# Notes on a Nanobody Interface with a LexA Family Protein

The target is a LexA family protein from Pseudomonadota, possibly one domain of the full protein. LexA proteins are best known as repressors of bacterial DNA-damage response genes.

Target sequence: MTYGLTARQHHCLSSIRDHVERTGVPPSYDELCVALDVASKATVHRLIKALEERGHITRLVHHARSIALVDQAASSVNERVVA

The binder is a nanobody, numbered sequentially along the chain.

Starting design: QVQLVESGGGSVQAGGSLRLSCAASGNTSSINLFGWFRQAPGKEREGVAALFIPLNKTYYADSVKGRFTVSLDNAKNTVYLQMNSLKPEDTALYYCAARSRGIRGLPYRPEGYNYWGQGTQVTVSA

A model of the two together, with the target as the first chain:
């Protein structure tokens, strides 16, 4: 489910999907800064939080590459994080 | 417009070192990412190293990490690639690339760069 995403949120999600598709692993937060052309890791952290809250990704505790796509074959509305 | 000119390529024996230079000229104030790519015969162009200026962060392909170092001399608008412990598999045509602010893409993907040099050949003999 991608409706309601800002352009930057959409680009962030697309960058994550492309990286996973091509490499089998998620991008690092630093790589996302380059991918999105942003000079702030705080901006990337906010984008990742927004994508997690909307159910597009989860975070893997204790992993260097902590981002994981939710249902890589299909999106799921049941995986949204409740604050 | 930005022009990129590489230099420093050549032939070396395995285990040797080379330093590539990439002089940038023109409207360089908009550049916020420099990248080094290489292409061996019959292979796709691959990202080797990159420097993201806003965060002063460097990125390296796993195959060169610990052996190659990218750096920038702001006074000369020149990007360097120091290549140590060279191996025959490092033989390729090496390209300098740059990206203007506002363009997006991962640092190792050619699609994220809008200026390219003509390349300089590096040949590493066994």
């Amino acid at each position: 489910m991608t409706y309601g995403l800002t352009a930057r949120q959409h680009h962030c999600l697309s960058s994550i999907r492309d990286h996973v598709e091509r490499t089998g692993v998620p991008p690092s937060y630093d790589e996302l800064c380059v991918a999105l052309d942003v000079a702030s890791k705080a901006t990337v952290h906010r984008l990742i939080k927004a994508l997690e809250e909307r159910g597009h990704i989860t975070r893997l505790v204790h992993h260097a590459r902590s981002i994981a796509l939710v249902d890589q074959a299909a999106s799921s509305v049941n995986e949204r994080v409740v604050a | 417009q930005v022009q990129l000119v590489e230099s420093g390529g050549g032939s070396v024996q395995a285990g040797g070192s080379l330093r590539l230079s990439c002089a940038a000229s023109g409207n360089t104030s908009s550049i916020n990412l420099f990248g080094w790519f290489r292409q061996a015969p019959g292979k796709e162009r691959e990202g080797v190293a990159a420097l993201f200026i806003p965060l002063n962060k460097t990125y390296y392909a796993d195959s060169v990490k610990g052996r190659f170092t990218v750096s920038l001399d702001n006074a000369k608008n020149t990007v360097y690639l120091q290549m140590n412990s060279l191996k025959p598999e490092d033989t390729a045509l090496y390209y300098c690339a740059a990206r203007s602010r506002g363009i997006r893409g991962l640092p190792y993907r050619p699609e994220g760069y809008n200026y390219w040099g003509q390349g300089t050949q590096v040949t590493v003999s066994a």

Both the structures and the outcomes below are computed, not measured: plausible, but untested.

The starting design sits on a mostly helical surface of the target. Its CDR2 and CDR3 surround a nonpolar patch of Cys33, Val34 and Ala35, bordered by the acidic residues Asp30, Glu31 and Asp37. His11, His19 and Arg22 lie further out. Each candidate below is compared with the running best, which at first is the starting design.

## CDR2 and position 106

The first candidate carries two mutations, valine in place of Leu55 and lysine in place of Leu106. Together they are predicted to be damaging, and the running best stays. In it, Leu55 packs against the target's Cys33 and Ala39, while Leu106 rests on His19, Glu31 and Ala35. The candidate's pose is too uncertain to show new contacts. Lysine probably gives up nonpolar packing at 106, but the two effects cannot be separated.

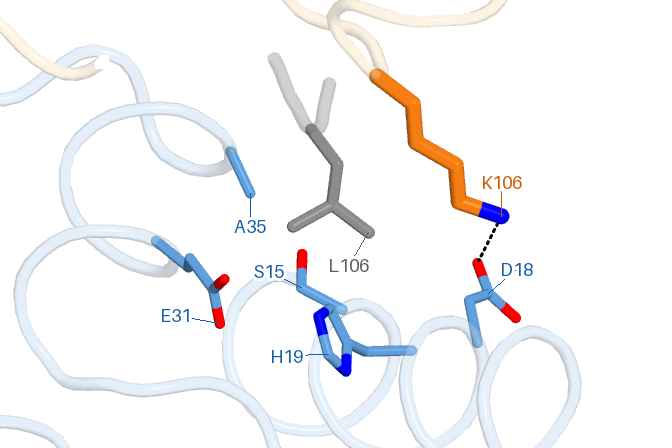
Lysine (orange) in place of Leu106 (gray), with target residues including His19, Glu31 and Ala35 in blue. Each close-up shows one of several predicted models, with close polar atoms joined by dashes; the text follows the consensus of the predictions, so the two can differ.

Next come valine in place of Ile103 and arginine in place of Leu106. The calculation disfavors this pair, so it is not carried forward. Ile103 makes only slight contact with target Asp37, whereas Leu106 has the packing described above. Again no reliable pose emerges. Arginine is charged, like lysine, and may be a poor substitute for leucine's nonpolar surface, though Ile103 changes too.

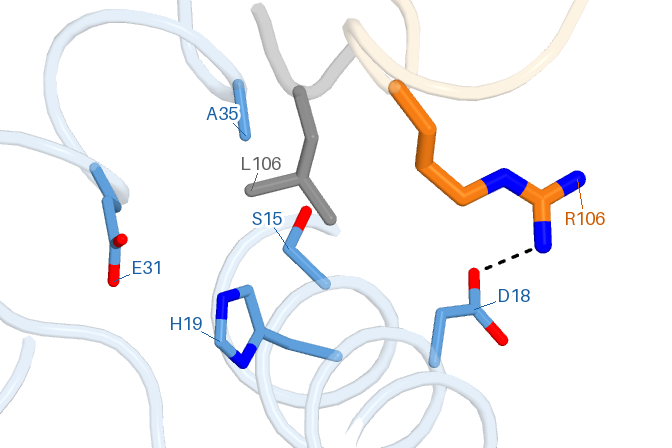
Arginine in place of Leu106, near target residues His19, Glu31 and Ala35.

## Around Val34 and Asp37

Leucine in place of Arg99 is a single mutation. It is predicted to be harmful, and Arg99 is kept. The arginine side chain hydrogen-bonds to the backbone of target Val34, packs on that residue and forms a salt bridge with Asp37. The leucine pose cannot be trusted in detail, but leucine has no charge to offer Asp37, which likely accounts for the loss.

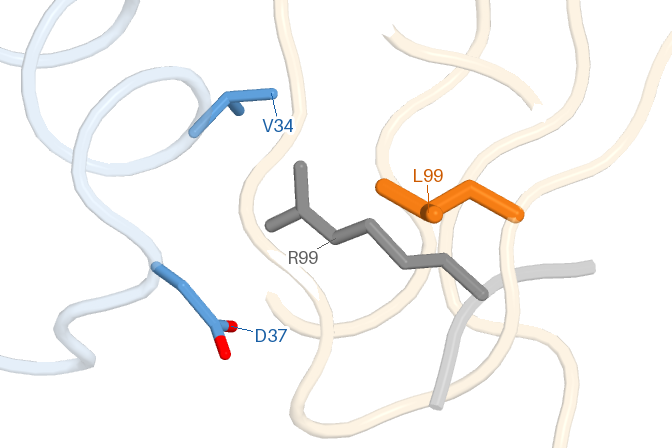
Leucine in place of Arg99, with target residues Val34 and Asp37.

Isoleucine in place of Phe52 is expected to reduce affinity, and the running best is unchanged. Phe52, in CDR2, packs across the target's Cys33, Val34, Asp37 and Val38. Isoleucine is still nonpolar but smaller and not aromatic, so it may cover less of this patch. Its own contacts remain unresolved.

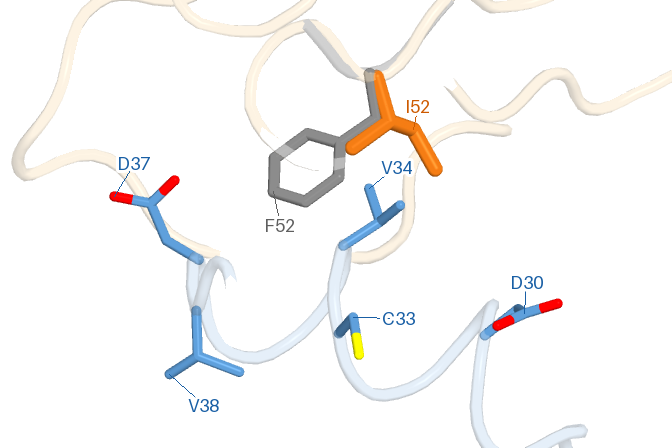
Isoleucine in place of Phe52, laid onto the earlier design's pose, with target residues including Cys33, Val34 and Val38.

## Beside target Arg22

Glutamate in place of Arg109 is predicted to be tolerated, with binding about the same; the running best keeps its arginine. Arg109 packs on the target's Arg22 despite their like charges. Glutamate would bring the opposite charge, yet no gain appears. With no dependable pose, the contacts do not explain why.

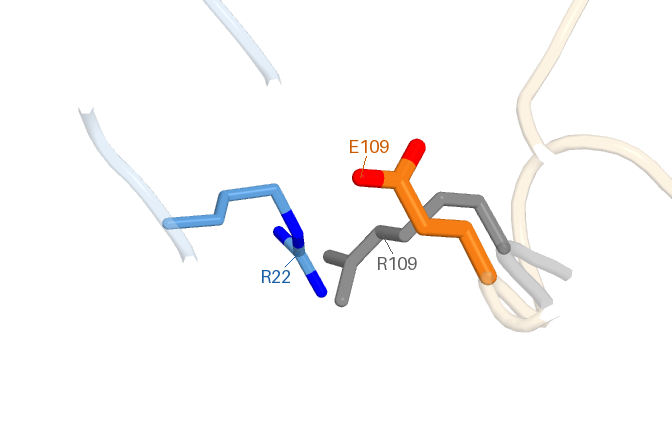
Glutamate in place of Arg109, with target residue Arg22.

## CDR1 and position 104

Here tryptophan replaces Asn32 and serine replaces Arg104. The pair is predicted to be strongly advantageous, and becomes the new running best. Asn32 had one hydrogen bond to target Asp37; Trp32 packs on Asp37, Val38 and Ala39. Arg104 had a hydrogen bond to His11 and packing on His11, Ala35 and Leu36, most of which Ser104 gives up. Elsewhere, the binder's Arg101 gains a salt bridge with Asp37, while Tyr59 loses its contacts with Asp30 and Glu31. The broad aromatic surface of Trp32 may drive the gain, but no candidate tests it alone.

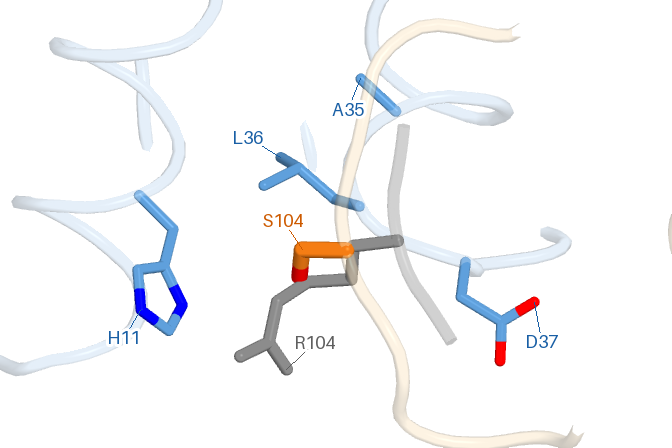
Serine in place of Arg104, with target residues His11, Ala35, Leu36 and Asp37.

## Position 106 and the helix at His19

Phenylalanine in place of Leu106 is favored by the calculation, a plain improvement that is carried forward. In the running best, Leu106 touches the target's Asp18, His19 and Ala35. Phe106 packs on Ser15, His19, Pro27, Glu31, Leu32 and Ala35, and Tyr59 recovers its contacts with Asp30 and Glu31. A few others fade, including Phe52 on Asp37. The larger aromatic side chain probably helps by covering more of the target.

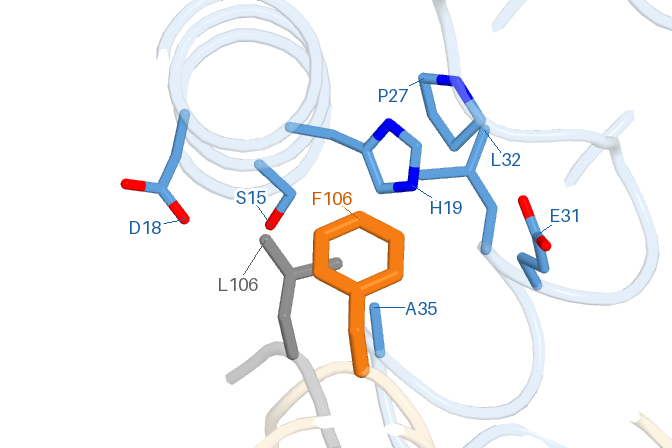
Phenylalanine in place of Leu106, with target residues including Ser15, His19, Pro27 and Leu32.

## Pairing with Ala35, and the acidic edge

Arginine in place of Ser104 and leucine in place of Gly105 make up the next candidate. Predicted binding is far weaker, so both original residues stay. Ser104 makes only light contact with target His11 and Ala35, but Gly105 forms a backbone-to-backbone hydrogen bond with Ala35. The new pose is unresolved. Leucine's added bulk may disturb that pairing, although the arginine could contribute too.

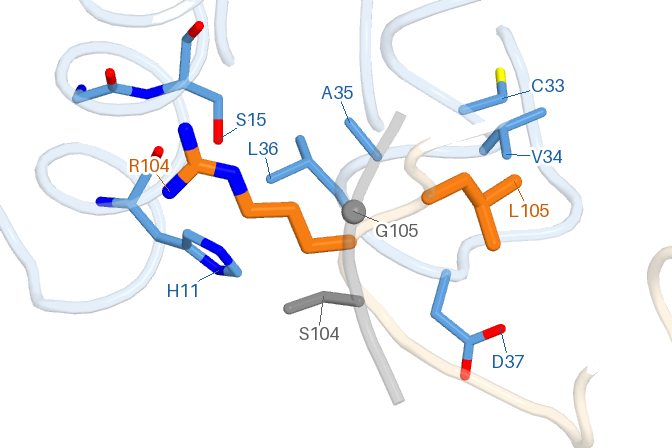
Arginine in place of Ser104 and leucine in place of Gly105, laid onto the earlier design's pose, with target residues including His11 and Ala35.

Arginine in place of Tyr59 is predicted to be damaging, and the tyrosine is retained. Tyr59 hydrogen-bonds to the backbone of target Asp30 and packs on Asp30, Glu31 and Val34. Arg59 swaps all this for a salt bridge with Glu31. Ser104 gains a hydrogen bond to His11, but Arg99 loses its packing on Val34 and Phe106 its packing on Leu32. The new charge pair apparently does not repay the lost aromatic packing.

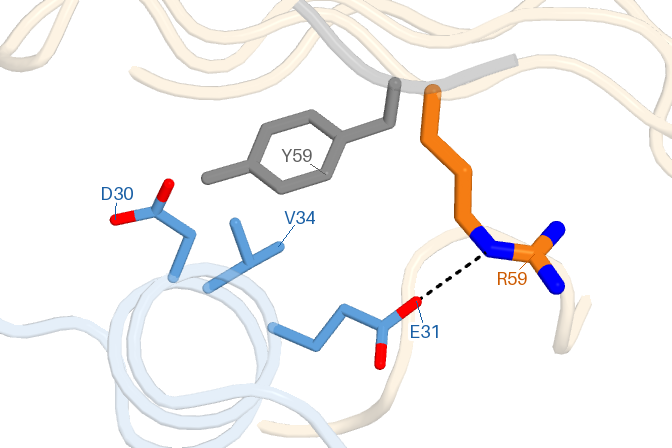
Arginine in place of Tyr59, with target residues Asp30, Glu31 and Val34.

The next candidate has tyrosine in place of Ser104 and phenylalanine in place of Tyr108. The two are predicted to be helpful together, and they enter the running best. Tyr104 packs on the target's His11, Leu36 and Asp37, where serine did little. Tyr108 only grazed Glu31, and Phe108 has no lasting contact. Arg101 also regains packing on Asp37. The aromatic surface at 104 is the likelier source of the gain, but the mutations are not tested apart.

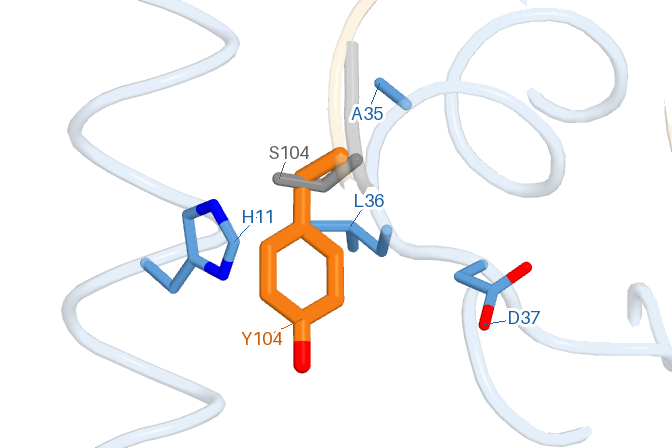
Tyrosine in place of Ser104, with target residues His11, Ala35, Leu36 and Asp37.

## Charge at Asp37 and the neighboring CDR3 contacts

Leucine in place of Arg99 is tried again in this new setting. It is predicted to be severely damaging, and the arginine remains. Arg99 still has its salt bridge with target Asp37 and its contacts with Val34. The replacement's pose is unclear, but losing the positive charge again offers a simple explanation.

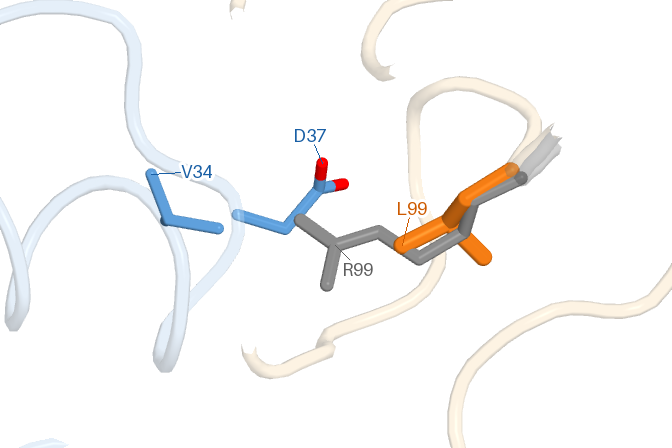
Leucine in place of Arg99, laid onto the earlier design's pose, with target residues Val34 and Asp37.

Glutamate in place of Trp32 is combined with alanine in place of Phe106. This pair is expected to reduce affinity greatly, and is set aside. Trp32 covers the target's Asp37, Val38 and Ala39; Phe106 spans Ser15 to Ala35. Glutamate would put a negative charge near Asp37, and alanine is much smaller than phenylalanine. Either could hurt, and the uncertain pose does not say which matters more.

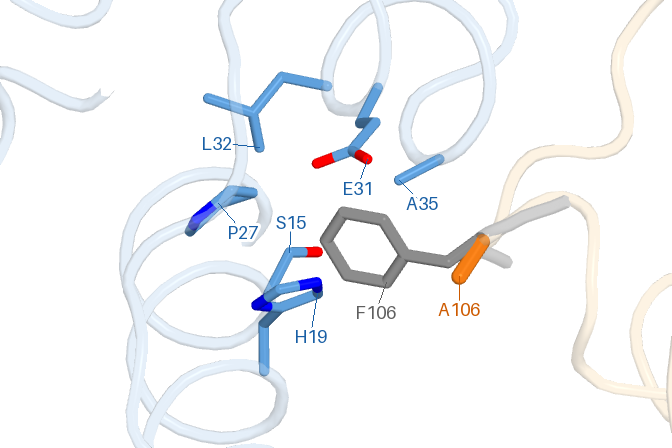
Alanine in place of Phe106, laid onto the earlier design's pose, with target residues including His19, Pro27 and Leu32.

Tyrosine in place of Gly102 and isoleucine in place of Phe106 come next. The calculation strongly disfavors them, leaving the running best intact. Gly102 supplies a backbone hydrogen bond to target Asp37, and Phe106 its wide packing. Isoleucine lacks the aromatic ring, while tyrosine adds bulk at a glycine. The model settles on no clear arrangement, so the blame stays shared.

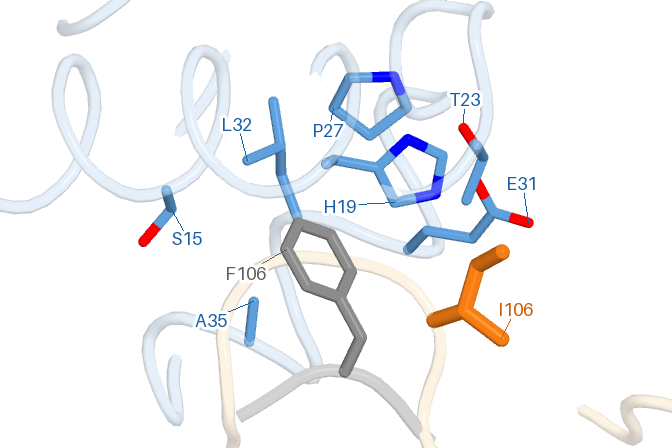
Isoleucine in place of Phe106, laid onto the earlier design's pose, with target residues including His19, Pro27 and Leu32.

Isoleucine in place of Gly105, on its own, is predicted to be very harmful, and glycine is kept. Gly105 holds the backbone-to-backbone hydrogen bond with target Ala35. The new contacts cannot be read, but a bulky side chain probably fits badly here.

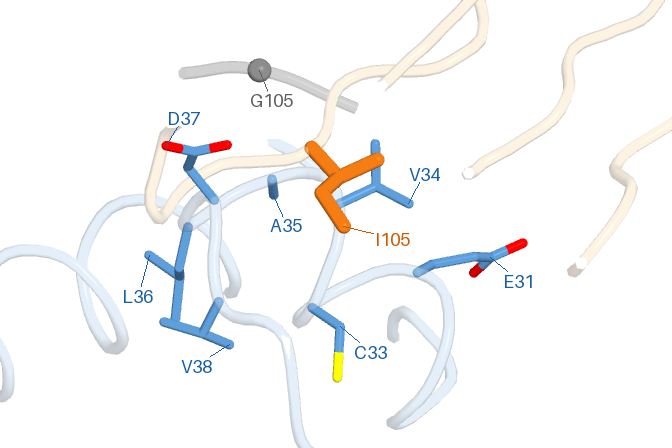
Isoleucine in place of Gly105, laid onto the earlier design's pose, with target residues including Val34, Ala35 and Leu36.

Glycine now replaces both Phe106 and Arg109. Predicted binding is much weaker, and neither mutation is adopted. Gly106 keeps only faint contact with the target's Val34 and Ala35, and Gly109 loses the packing on Arg22. Arg99 also stops packing on Val34, and Lys57 comes near the like-charged Lys41. The loss of the large aromatic side chain is a likely cause, though not an isolated one.

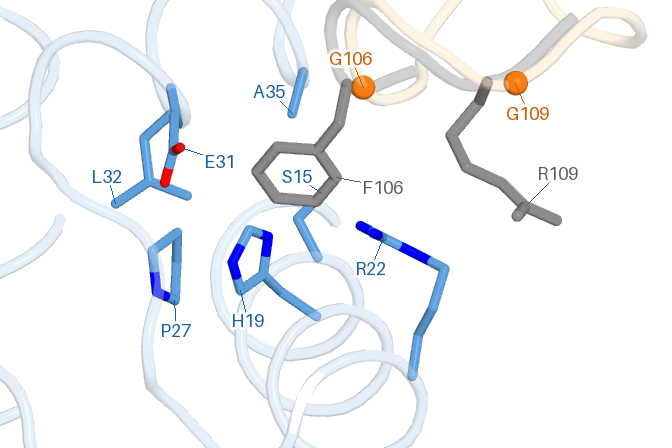
Glycine in place of Phe106 and Arg109, with target residues including His19, Arg22 and Leu32.

Serine in place of Arg101 joins methionine in place of Phe106. The combination is predicted to be highly damaging, and the running best stands. Arg101 packs on target Asp37 and forms a salt bridge with it, which uncharged serine cannot do. Methionine is nonpolar but not aromatic. Without a dependable pose, their shares remain unknown.

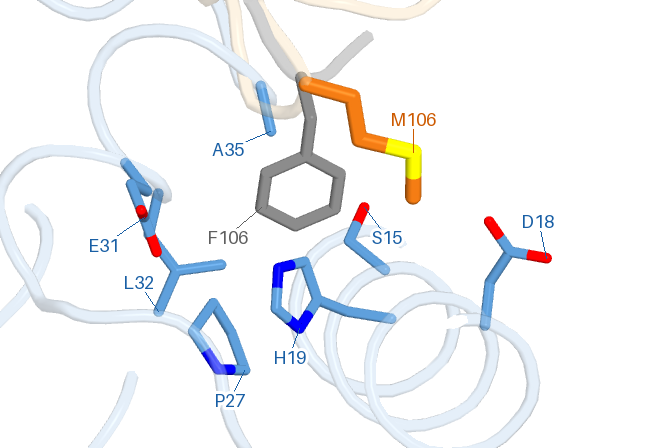
Methionine in place of Phe106, laid onto the earlier design's pose, with target residues including His19, Pro27 and Leu32.

## The final interface

The overall best is the candidate with Tyr104 and Phe108, which also carries Trp32 and Phe106. Its predicted binding is far stronger than the starting design's, and its modelled interface is confident.

Final design: QVQLVESGGGSVQAGGSLRLSCAASGNTSSIWLFGWFRQAPGKEREGVAALFIPLNKTYYADSVKGRFTVSLDNAKNTVYLQMNSLKPEDTALYYCAARSRGIYGFPFRPEGYNYWGQGTQVTVSA

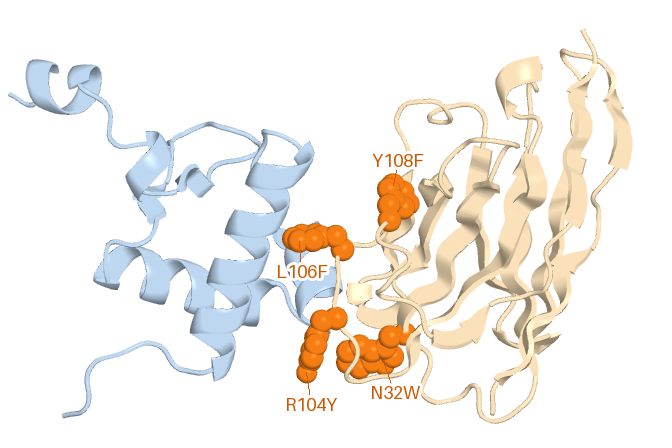
The whole final complex, target pale blue and binder pale orange, with side chains that differ from the start as orange spheres.

## What this target wants from a binder

The predictions favor a large aromatic side chain at position 106, over the target's His19, Pro27 and Leu32. Phenylalanine beats leucine there on its own; the other replacements all do worse, but always with a second mutation. Aromatic residues also look suitable at 52 and 59, where isoleucine and arginine, respectively, do worse alone. Tryptophan at 32 and tyrosine at 104 appear in improved pairs, so their individual credit is less certain.

Around target Asp37, the predictions favor positive charge. Arg99 has the clearest support, since leucine fails there twice; Arg101 is a reasonable but unisolated second. Glycine is preferred at 105, beside Ala35, and perhaps at 102, where the evidence is mixed with another change. Position 109 seems more forgiving of a charge change: glutamate alone makes little difference.

What the predictions advise against is trimming Phe106, removing the charge of Arg99, or adding bulk at Gly105.